Designing an antibody against an Ig-like domain-containing protein

The binder, an antibody Fv, covers a patch of strands and loops rich in tyrosine and serine on an Ig-like domain-containing protein from Adineta steineri. All structures and binding outcomes here are computed, not measured.

Target: MNDVTRLATAGSGLTSDYSLFSTGTWVRFSGAGGTQIITSSPGLYHCTAQYSGWYSGSLPSSGETVNGTVCYTYSASSCYYANIISVTNCGSFYVYDLVNPSMSYMRYCTV

Starting design: VH: QVQLQESGPGLVAPSQSLSITCTVSGFSLTDYDVNWVRQPPGKGLEWLGMILYDGDTNYNSALKSRLSISKDNSKSQVFLKMNSLHTDDTARYYCARTGDFLKLYWGQGTTLTVSS VL: DIVLTQSPASLSASVGETVTITCRASGNLNYNLAWYQQKQGKSPQLLVYYAFMLADGVPSRFSGSGSGTQYSLKINSLQPDDFGSYYCQHEDNHLLTFGGGTKLEIK

The predicted pose of the binder on its target:
């Protein structure tokens, strides 16, 4: 995926990942739209969404897959809503087995 | 530690109005959403509505015309108002905070009996 | 709106048995399903969240599973303290839904 509206530096919006992904279909982020899910909370109102999703889990070693938590910022909490994804390290890039977030206006944010 | 405590009148006549208070501690009402849930005797759990951290509300559509949820952030209190009571409104009333991973943290509940 | 259908509505079992309670949803829950235990006269207590994660202090003989529209709670080696009511629960866009409940009784 290469979508500059997913960048953690992108502002607020009404875009949502609520129905976008299928479990078992691995996704790579590339290009000007960022190369990985951001690993710290950018705060509310980023990546053209309301509730900014960020990866709080450990990153896998090269060739390994881990399960980790994606947190969504809501109110004063950086991890009010959450879901679990799989992350594989392919050496020079990560691939993700994403699930749809639990509600509208939640989005995985990239860097 | 997160705590929620409900208090209400216990007994109310039909057609009157109800007010139940949820007093919270261990968290701020500006940081978390709070739900109201009731349980009639011998029956299941029924969600009534929620007040969000920012003060917005959402209600069970079947009861919306009779319900009002409000809060006082400085007193750490959430209020449930219900108008036009019926005997079918007899239930245990709970408040419950939503937390991370949408986990609910429950109060002990308070019993309301609606009887002539 | 999501509808949760629990089965069975009631269940009789003996201490030491293994039981499974199911929760079927009218739409995909994306693992956002919790299981609560309620003993007579008490408030509900969290057992499982996110379909398969045990809450703190819950014995490992409880387990949750499922995906999409089908979820289960399994209780291995039933103990006397496990008898009571069980509810599945989901939240979608600030709207909570409970299953109809399962009453687990001692045989």
């Amino acid at each position: 995926m290469n979508d500059v509206t997913r960048l953690a530096t992108a502002g607020s919006g009404l875009t949502s990942d609520y129905s976008l992904f299928s479990t078992g279909t691995w996704v790579r982020f590339s290009g000007a739209g960022g190369t990985q899910i951001i690993t710290s909370s950018p705060g509310l109102y980023h990546c053209t969404a309301q509730y900014s999703g960020w990866y709080s889990g450990s990153l896998p070693s090269s060739g390994e897959t881990v399960n980790g938590t994606v947190c969504y910022t809501y109110s004063a909490s950086s991890c009010y809503y959450a879901n679990i994804i799989s992350v594989t390290n392919c050496g020079s890039f990560y691939v993700y087995d994403l699930v749809n977030p639990s509600m509208s206006y939640m989005r995985y944010c990239t860097v | 530690q997160v705590q929620l405590q409900e208090s209400g009148p216990g007994l109310v006549a039909p057609s009157q109005s109800l007010s139940i208070t949820c007093t919270v501690s261990g968290f701020s009402l500006t940081d978390y959403d709070v739900n109201w849930v009731r349980q009639p005797p011998g029956k299941g759990l029924e969600w009534l509505g929620m007040i969000l951290y920012d003060g917005d509300t959402n209600y069970n559509s079947a009861l919306k015309s009779r319900l009002s949820i409000s809060k006082d952030n400085s007193k750490s209190q959430v209020f449930l108002k219900m108008n036009s009571l019926h005997t079918d409104d007899t239930a245990r009333y709970y408040c419950a905070r939503t937390g991370d991973f949408l986990k609910l943290y429950w109060g002990q509940g308070t019993t309301l009996t609606v009887s002539s | 709106d999501i509808v949760l259908t629990q089965s069975p509505a009631s269940l009789s079992a003996s201490v030491g048995e293994t039981v499974t309670i199911t929760c079927r949803a009218s739409g995909n829950l994306n693992y956002n399903l919790a299981w609560y235990q309620q003993k007579q006269g008490k408030s509900p207590q969290l057992l499982v969240y996110y379909a398969f994660m045990l809450a703190d202090g819950v014995p490992s003989r409880f387990s949750g599973s499922g995906s999409g529209t089908q979820y289960s709670l399994k209780i291995n080696s039933l103990q006397p303290d496990d008898f009571g009511s069980y509810y599945c629960q989901h939240e979608d866009n600030h709207l909570l839904t409970f299953g109809g409940g399962t009453k687990l009784e001692i045989k």

Numbering is sequential along each chain. Binder residues are marked heavy or light, and all others belong to the target. Each step mutates the running best, initially the starting design, and is compared with it.

Problem 1. Heavy Tyr53 rests against Tyr74 and Ser75, while heavy Asp100 grazes Ser77, Cys79 and Tyr80. What happens with aspartate and serine in their respective places?

Solution. The design is inferior by the score. Heavy Asp53 hydrogen-bonds to Tyr74 and Ser75, and heavy Ser100 makes little contact. The new bonds may not repay the lost ring, though either mutation could be responsible.

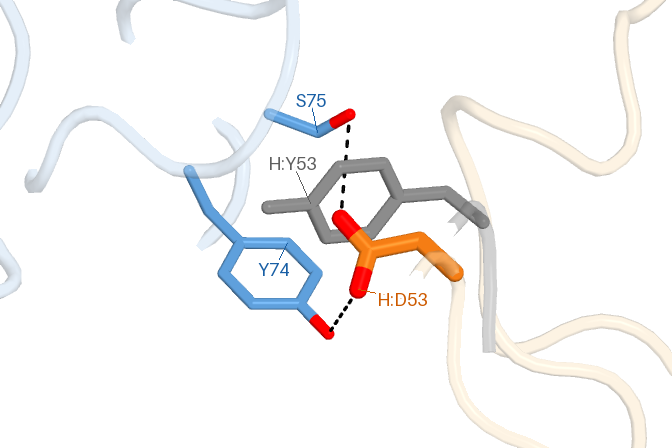
Aspartate in place of heavy Tyr53 near Tyr74 and Ser75, with the old side chain gray, the new orange and target residues blue. Dashes in these pictures mark polar contacts in a single prediction; the text counts only contacts that most of the models share.

Problem 2. Heavy Asp33 hydrogen-bonds to Tyr74, packs against it and makes a backbone hydrogen bond with Tyr80. How does glutamate there fare, with arginine in place of heavy Tyr53, beside Tyr74 and Ser75?

Solution. It is far inferior, and the complex cannot be placed with confidence. A longer side chain may crowd heavy position 33, but the pair leaves the cause open.

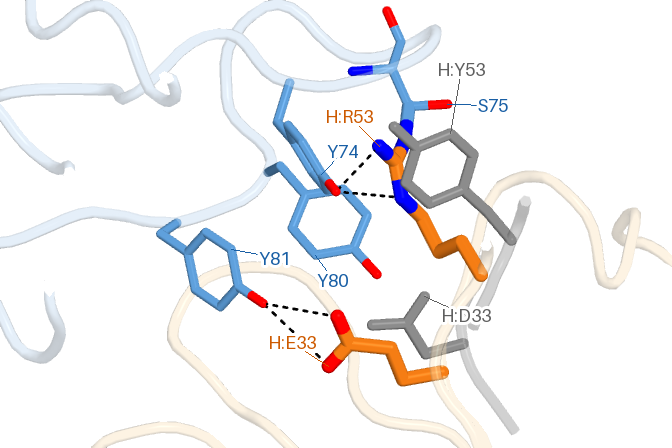
Glutamate in place of heavy Asp33 and arginine in place of heavy Tyr53, near Tyr74, Ser75 and Tyr80.

Problem 3. Heavy Asp31 makes a backbone hydrogen bond with Ser75, and heavy Leu52 brushes Tyr74. What follows from tryptophan and isoleucine, respectively?

Solution. By the score, the pair is inferior. Heavy Trp31 keeps the bond and adds packing on Ala76, while heavy Ile52 remains marginal. These contacts do not explain the decline.

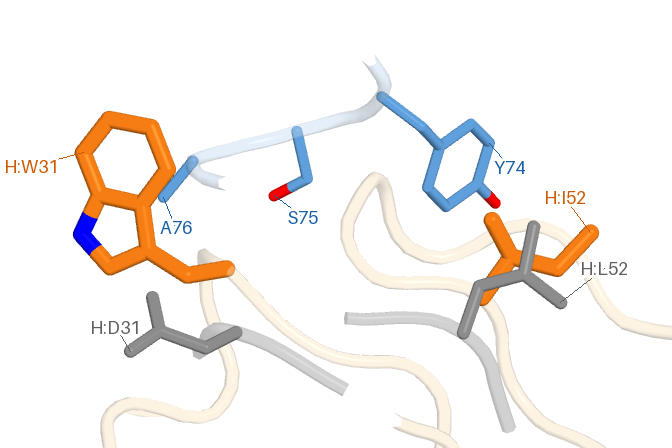
Tryptophan in place of heavy Asp31 and isoleucine in place of heavy Leu52, near Tyr74, Ser75 and Ala76.

Problem 4. Light Asn93 lies just within reach of Met103 and Ser104. What does leucine in its place do?

Solution. The score is essentially unchanged. Leucine packs against Met103, a reasonable hydrophobic match, but apparently one of little value here.

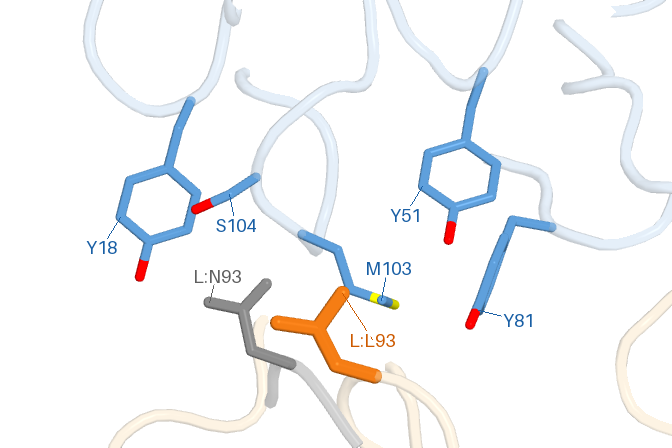
Leucine in place of light Asn93, near Met103 and Ser104.

Problem 5. Heavy Asp33 bonds to Tyr74 and Tyr80, and light His94 leans on Tyr74 and Met103. What about tryptophan in place of the aspartate and arginine in place of the histidine?

Solution. The result is far inferior, with no reliable binding arrangement predicted. Both replacements are larger, and either might crowd Tyr74.

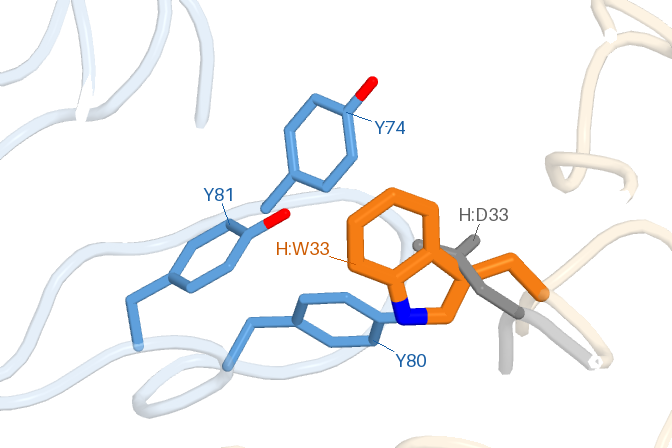
Tryptophan in place of heavy Asp33, near Tyr74, Tyr80 and Tyr81.

Problem 6. Heavy Phe101 packs against Thr69, Ala82 and Ile84 and pairs backbones with Tyr80. How does arginine there do, with aspartate in place of light Asn93, which skims Met103 and Ser104?

Solution. The two designs score about level. Heavy Arg101 loses the ring's packing but lies against Cys79 and pairs backbones with Cys79 and Tyr80. Light Asp93 bonds to Tyr51 and contacts Met103. Gains and losses may cancel.

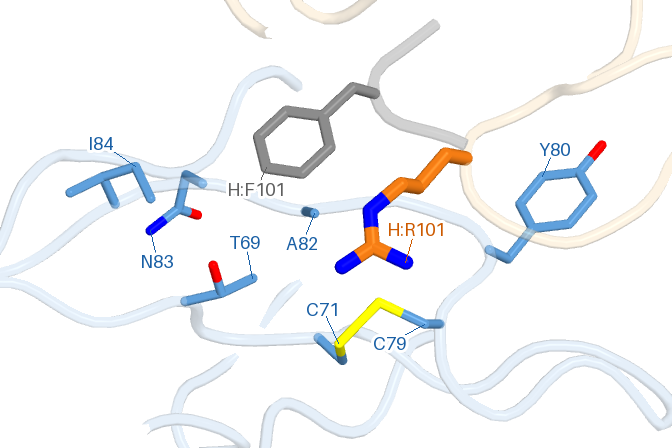
Arginine in place of heavy Phe101, near Thr69, Cys79, Tyr80 and Ala82.

Problem 7. What does tryptophan alone do in place of heavy Asp33, the partner of Tyr74 and Tyr80?

Solution. It is far inferior by the score, again without a dependable pose. This mutation could account for step 5 by itself, probably because a bulky ring cannot fit where a short polar group meets Tyr74.

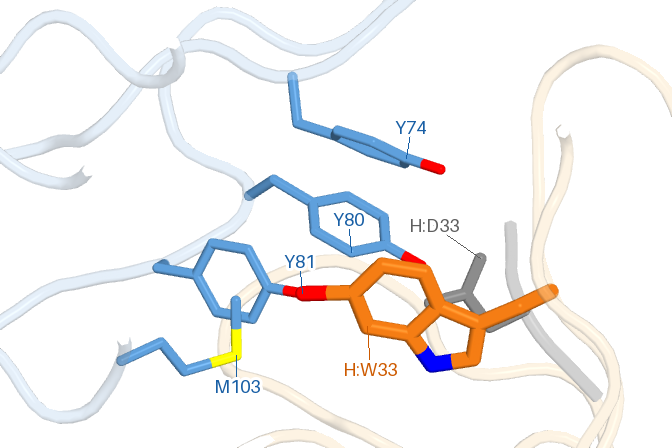
Tryptophan in place of heavy Asp33, near Tyr74, Tyr80 and Met103.

Problem 8. Light Tyr50 packs against Asn83 and Ile84 and bonds to the Ile84 backbone, while light His94 touches Tyr74 and Met103. What comes of proline and lysine, respectively?

Solution. Neither design is clearly superior. Proline keeps the packing but loses the bond, and lysine keeps its packing and adds a bond to Tyr74, plausibly an even trade.

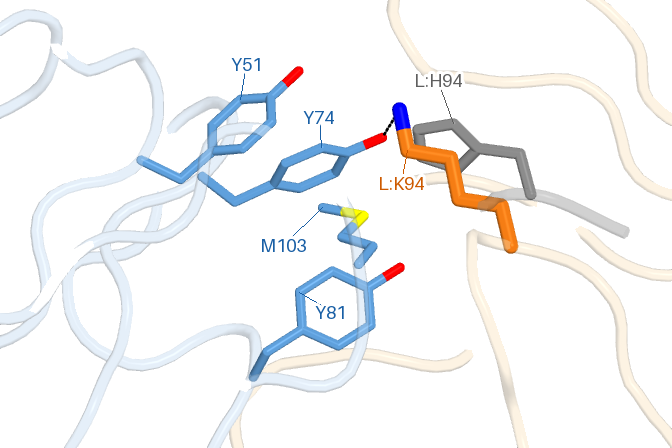
Lysine in place of light His94, near Tyr74 and Met103.

Problem 9. Light Tyr31 grazes Thr23 and Val99, as light Asn93 does Met103 and Ser104. What if they become phenylalanine and leucine?

Solution. The score hardly moves. Light Phe31 has no lasting target contact, and light Leu93 again meets Met103. The lost hydroxyl seems dispensable.

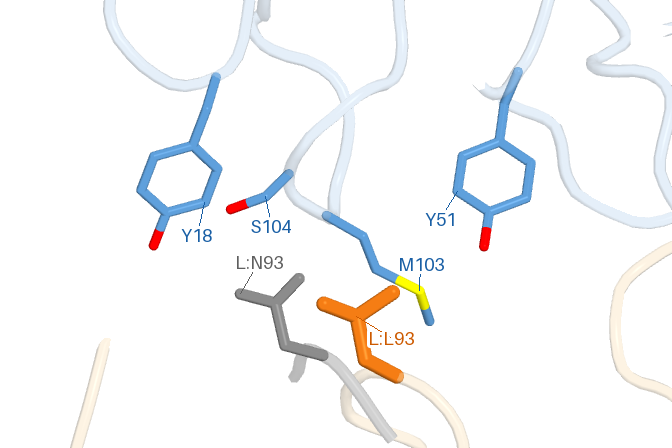
Leucine in place of light Asn93, near Tyr51, Met103 and Ser104.

Problem 10. Consider asparagine in place of heavy Asp33, bonded to Tyr74 and Tyr80, and arginine in place of heavy Tyr53, packed against Tyr74 and Ser75. How do they compare?

Solution. The design is inferior. Heavy Asn33 keeps both bonds but loses its packing, and heavy Arg53 contacts Tyr74 and Ser75, bonding to the former. The pose survives, suggesting that glutamate's length disrupted step 2. The present decline could reflect either the lost negative charge or the lost ring.

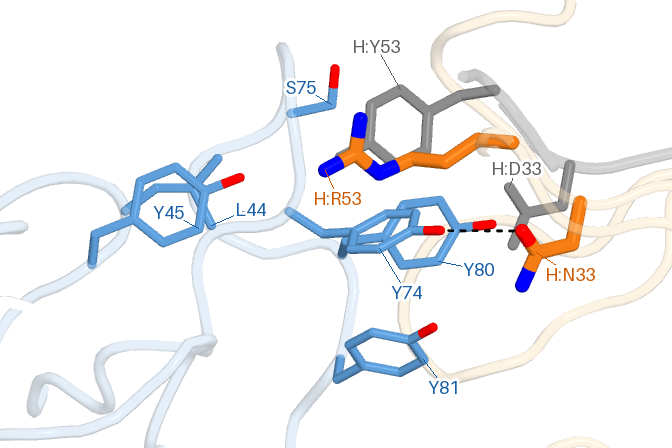
Asparagine in place of heavy Asp33 and arginine in place of heavy Tyr53, near Tyr74, Ser75 and Tyr80.

Problem 11. Heavy Leu102 packs against Tyr81. What does isoleucine in its place do?

Solution. It is superior by the score and becomes the running best. The pose shifts, and heavy Ile102 packs against both Tyr80 and Tyr81 while pairing backbones with Tyr80. Heavy Asp31 and heavy Tyr32 now reach Ala76. Branching near the backbone favors an extended shape, which likely helps this pairing.

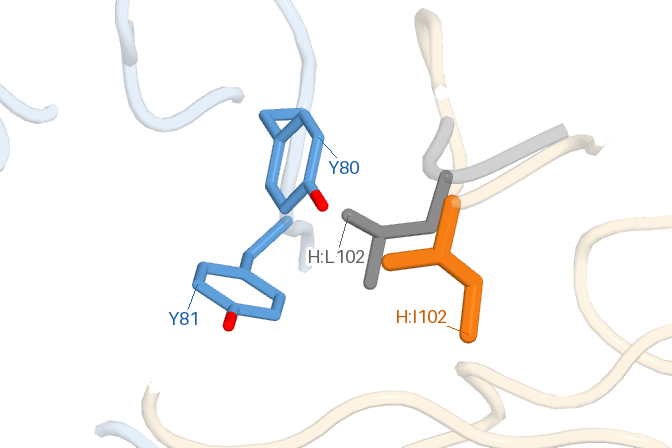
Isoleucine in place of heavy Leu102, near Tyr80 and Tyr81, with the old binder laid onto the new pose.

Problem 12. Heavy Ile102 engages Tyr80 and Tyr81, and heavy Leu52 only brushes Tyr74. What about valine and phenylalanine, respectively?

Solution. The score is comparable, so the running best stands. Valine, branched like isoleucine, keeps the same contacts, supporting the idea that shape matters. Heavy Phe52 stays marginal.

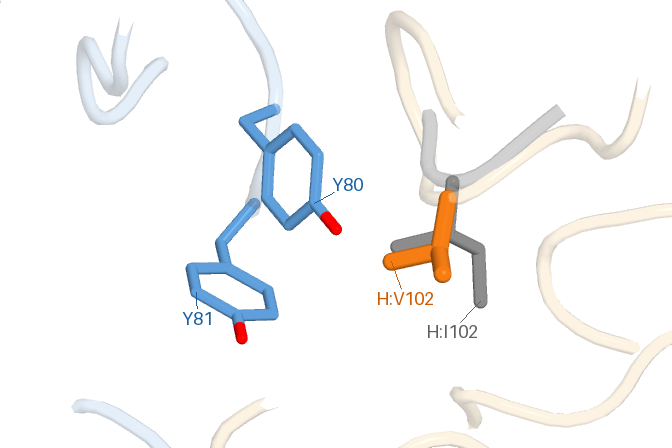
Valine in place of heavy Ile102, near Tyr80 and Tyr81.

Problem 13. Heavy Phe101 now packs against Cys79 and Ala82 and pairs backbones with Cys79 and Tyr80, while light Asn30 touches Ser102. How do arginine and tyrosine, respectively, fare?

Solution. They prove inferior by the score. Heavy Arg101 keeps its other contacts but loses Ala82, and light Tyr30 still meets Ser102. The lost packing may matter in this pose, but arginine was tolerated in step 6, and neither mutation is isolated.

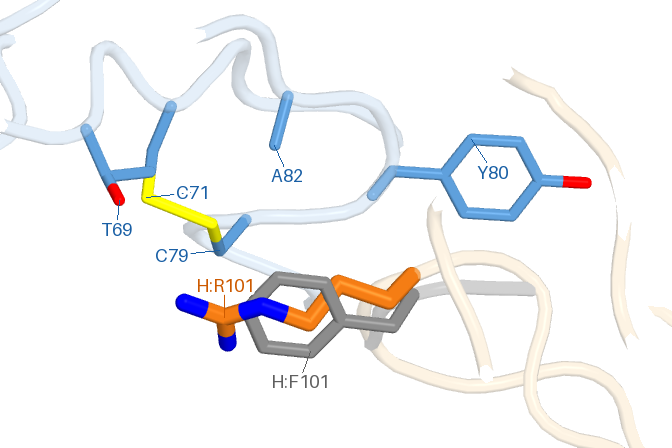
Arginine in place of heavy Phe101, near Cys79, Tyr80 and Ala82.

Problem 14. Heavy Leu52 grazes Tyr74, while heavy Tyr53 packs against Leu44, Tyr74 and Ser75 and bonds to Tyr45. What follows from arginine in place of the leucine and phenylalanine in place of the tyrosine?

Solution. The pair is superior, and both mutations are carried forward. Heavy Arg52 packs against Tyr74 and hydrogen-bonds to it. Heavy Phe53 gives up the Tyr45 bond but retains the packing. Arginine's reach may help, though the credit cannot be divided.

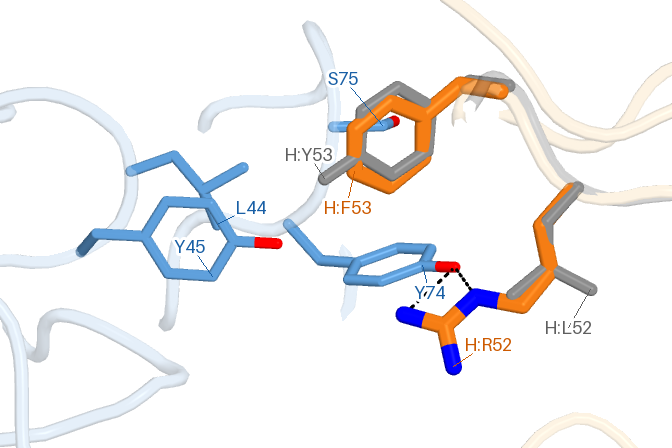
Arginine in place of heavy Leu52 and phenylalanine in place of heavy Tyr53, near Leu44, Tyr45, Tyr74 and Ser75.

Problem 15. Heavy Phe101 lies along Cys79, Tyr80 and Ala82, and light Asn32 skims Tyr81 and Ala82. What happens with tryptophan and lysine, respectively?

Solution. By the score this design is superior, making it the running best. Heavy Trp101 keeps the backbone pairing and extends its packing to Thr69. Light Lys32 packs against Tyr81 and Ser102 and bonds to Ser102. Either larger side chain, or both, may fill unused space.

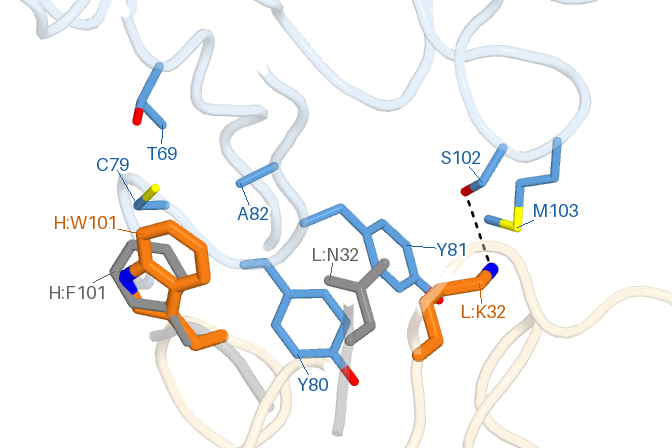
Tryptophan in place of heavy Phe101 and lysine in place of light Asn32, near Thr69, Cys79, Tyr81 and Ser102.

Problem 16. Light Glu91 hydrogen-bonds to Tyr80 and Tyr81. Light His94 bonds to Tyr51 and Tyr80 and packs against both and Tyr74. What do proline and glutamine, respectively, do?

Solution. They leave the design inferior and are not kept. Light Pro91 has no stable target contact, and light Gln94 merely brushes Tyr51 and Tyr74. Losing the bonds to this tyrosine cluster is the likely cost.

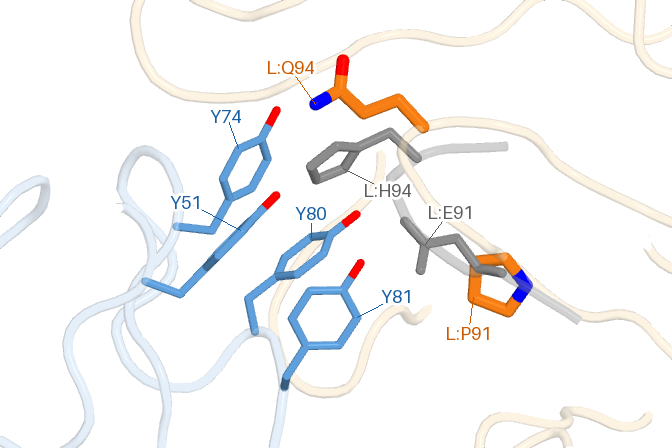
Proline in place of light Glu91 and glutamine in place of light His94, near Tyr51, Tyr74, Tyr80 and Tyr81.

The overall best comes from step 15 and carries heavy Arg52, heavy Phe53, heavy Trp101, heavy Ile102 and light Lys32. It is far superior to the start by the score, with a confidently predicted interface.

Final design: VH: QVQLQESGPGLVAPSQSLSITCTVSGFSLTDYDVNWVRQPPGKGLEWLGMIRFDGDTNYNSALKSRLSISKDNSKSQVFLKMNSLHTDDTARYYCARTGDWIKLYWGQGTTLTVSS VL: DIVLTQSPASLSASVGETVTITCRASGNLNYKLAWYQQKQGKSPQLLVYYAFMLADGVPSRFSGSGSGTQYSLKINSLQPDDFGSYYCQHEDNHLLTFGGGTKLEIK

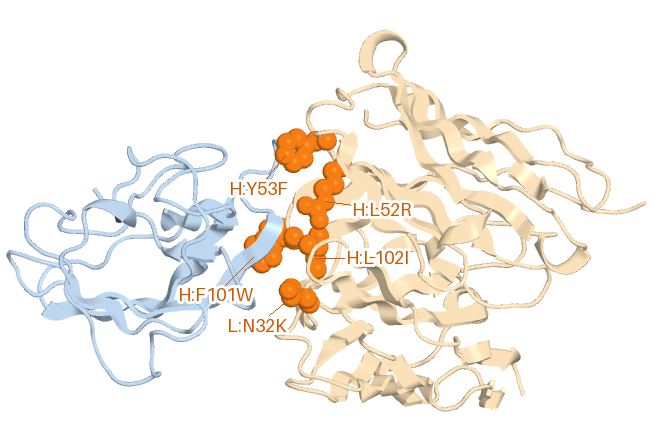
The whole final complex, with the target pale blue, the binder pale orange and side chains that differ from the start as orange spheres.

The predictions favor backbone pairing with Cys79 and Tyr80, supported by a large aromatic at heavy 101 and isoleucine or valine at heavy 102. Around Tyr74, they favor a short aspartate at heavy 33 and an aromatic ring at heavy 53. Heavy Arg52 accompanies a gain, although its Tyr74 contact is not evident in the final model. Light Glu91 and light His94 supply hydrogen bonds to the tyrosine cluster, and light Lys32 reaches Tyr81 and Ser102.

Extra packing on Met103 brings no clear predicted benefit. The changes to avoid are replacing the ring at heavy 53 with a charged group, removing the polar partners at light 91 and 94 together and, above all, enlarging heavy 33.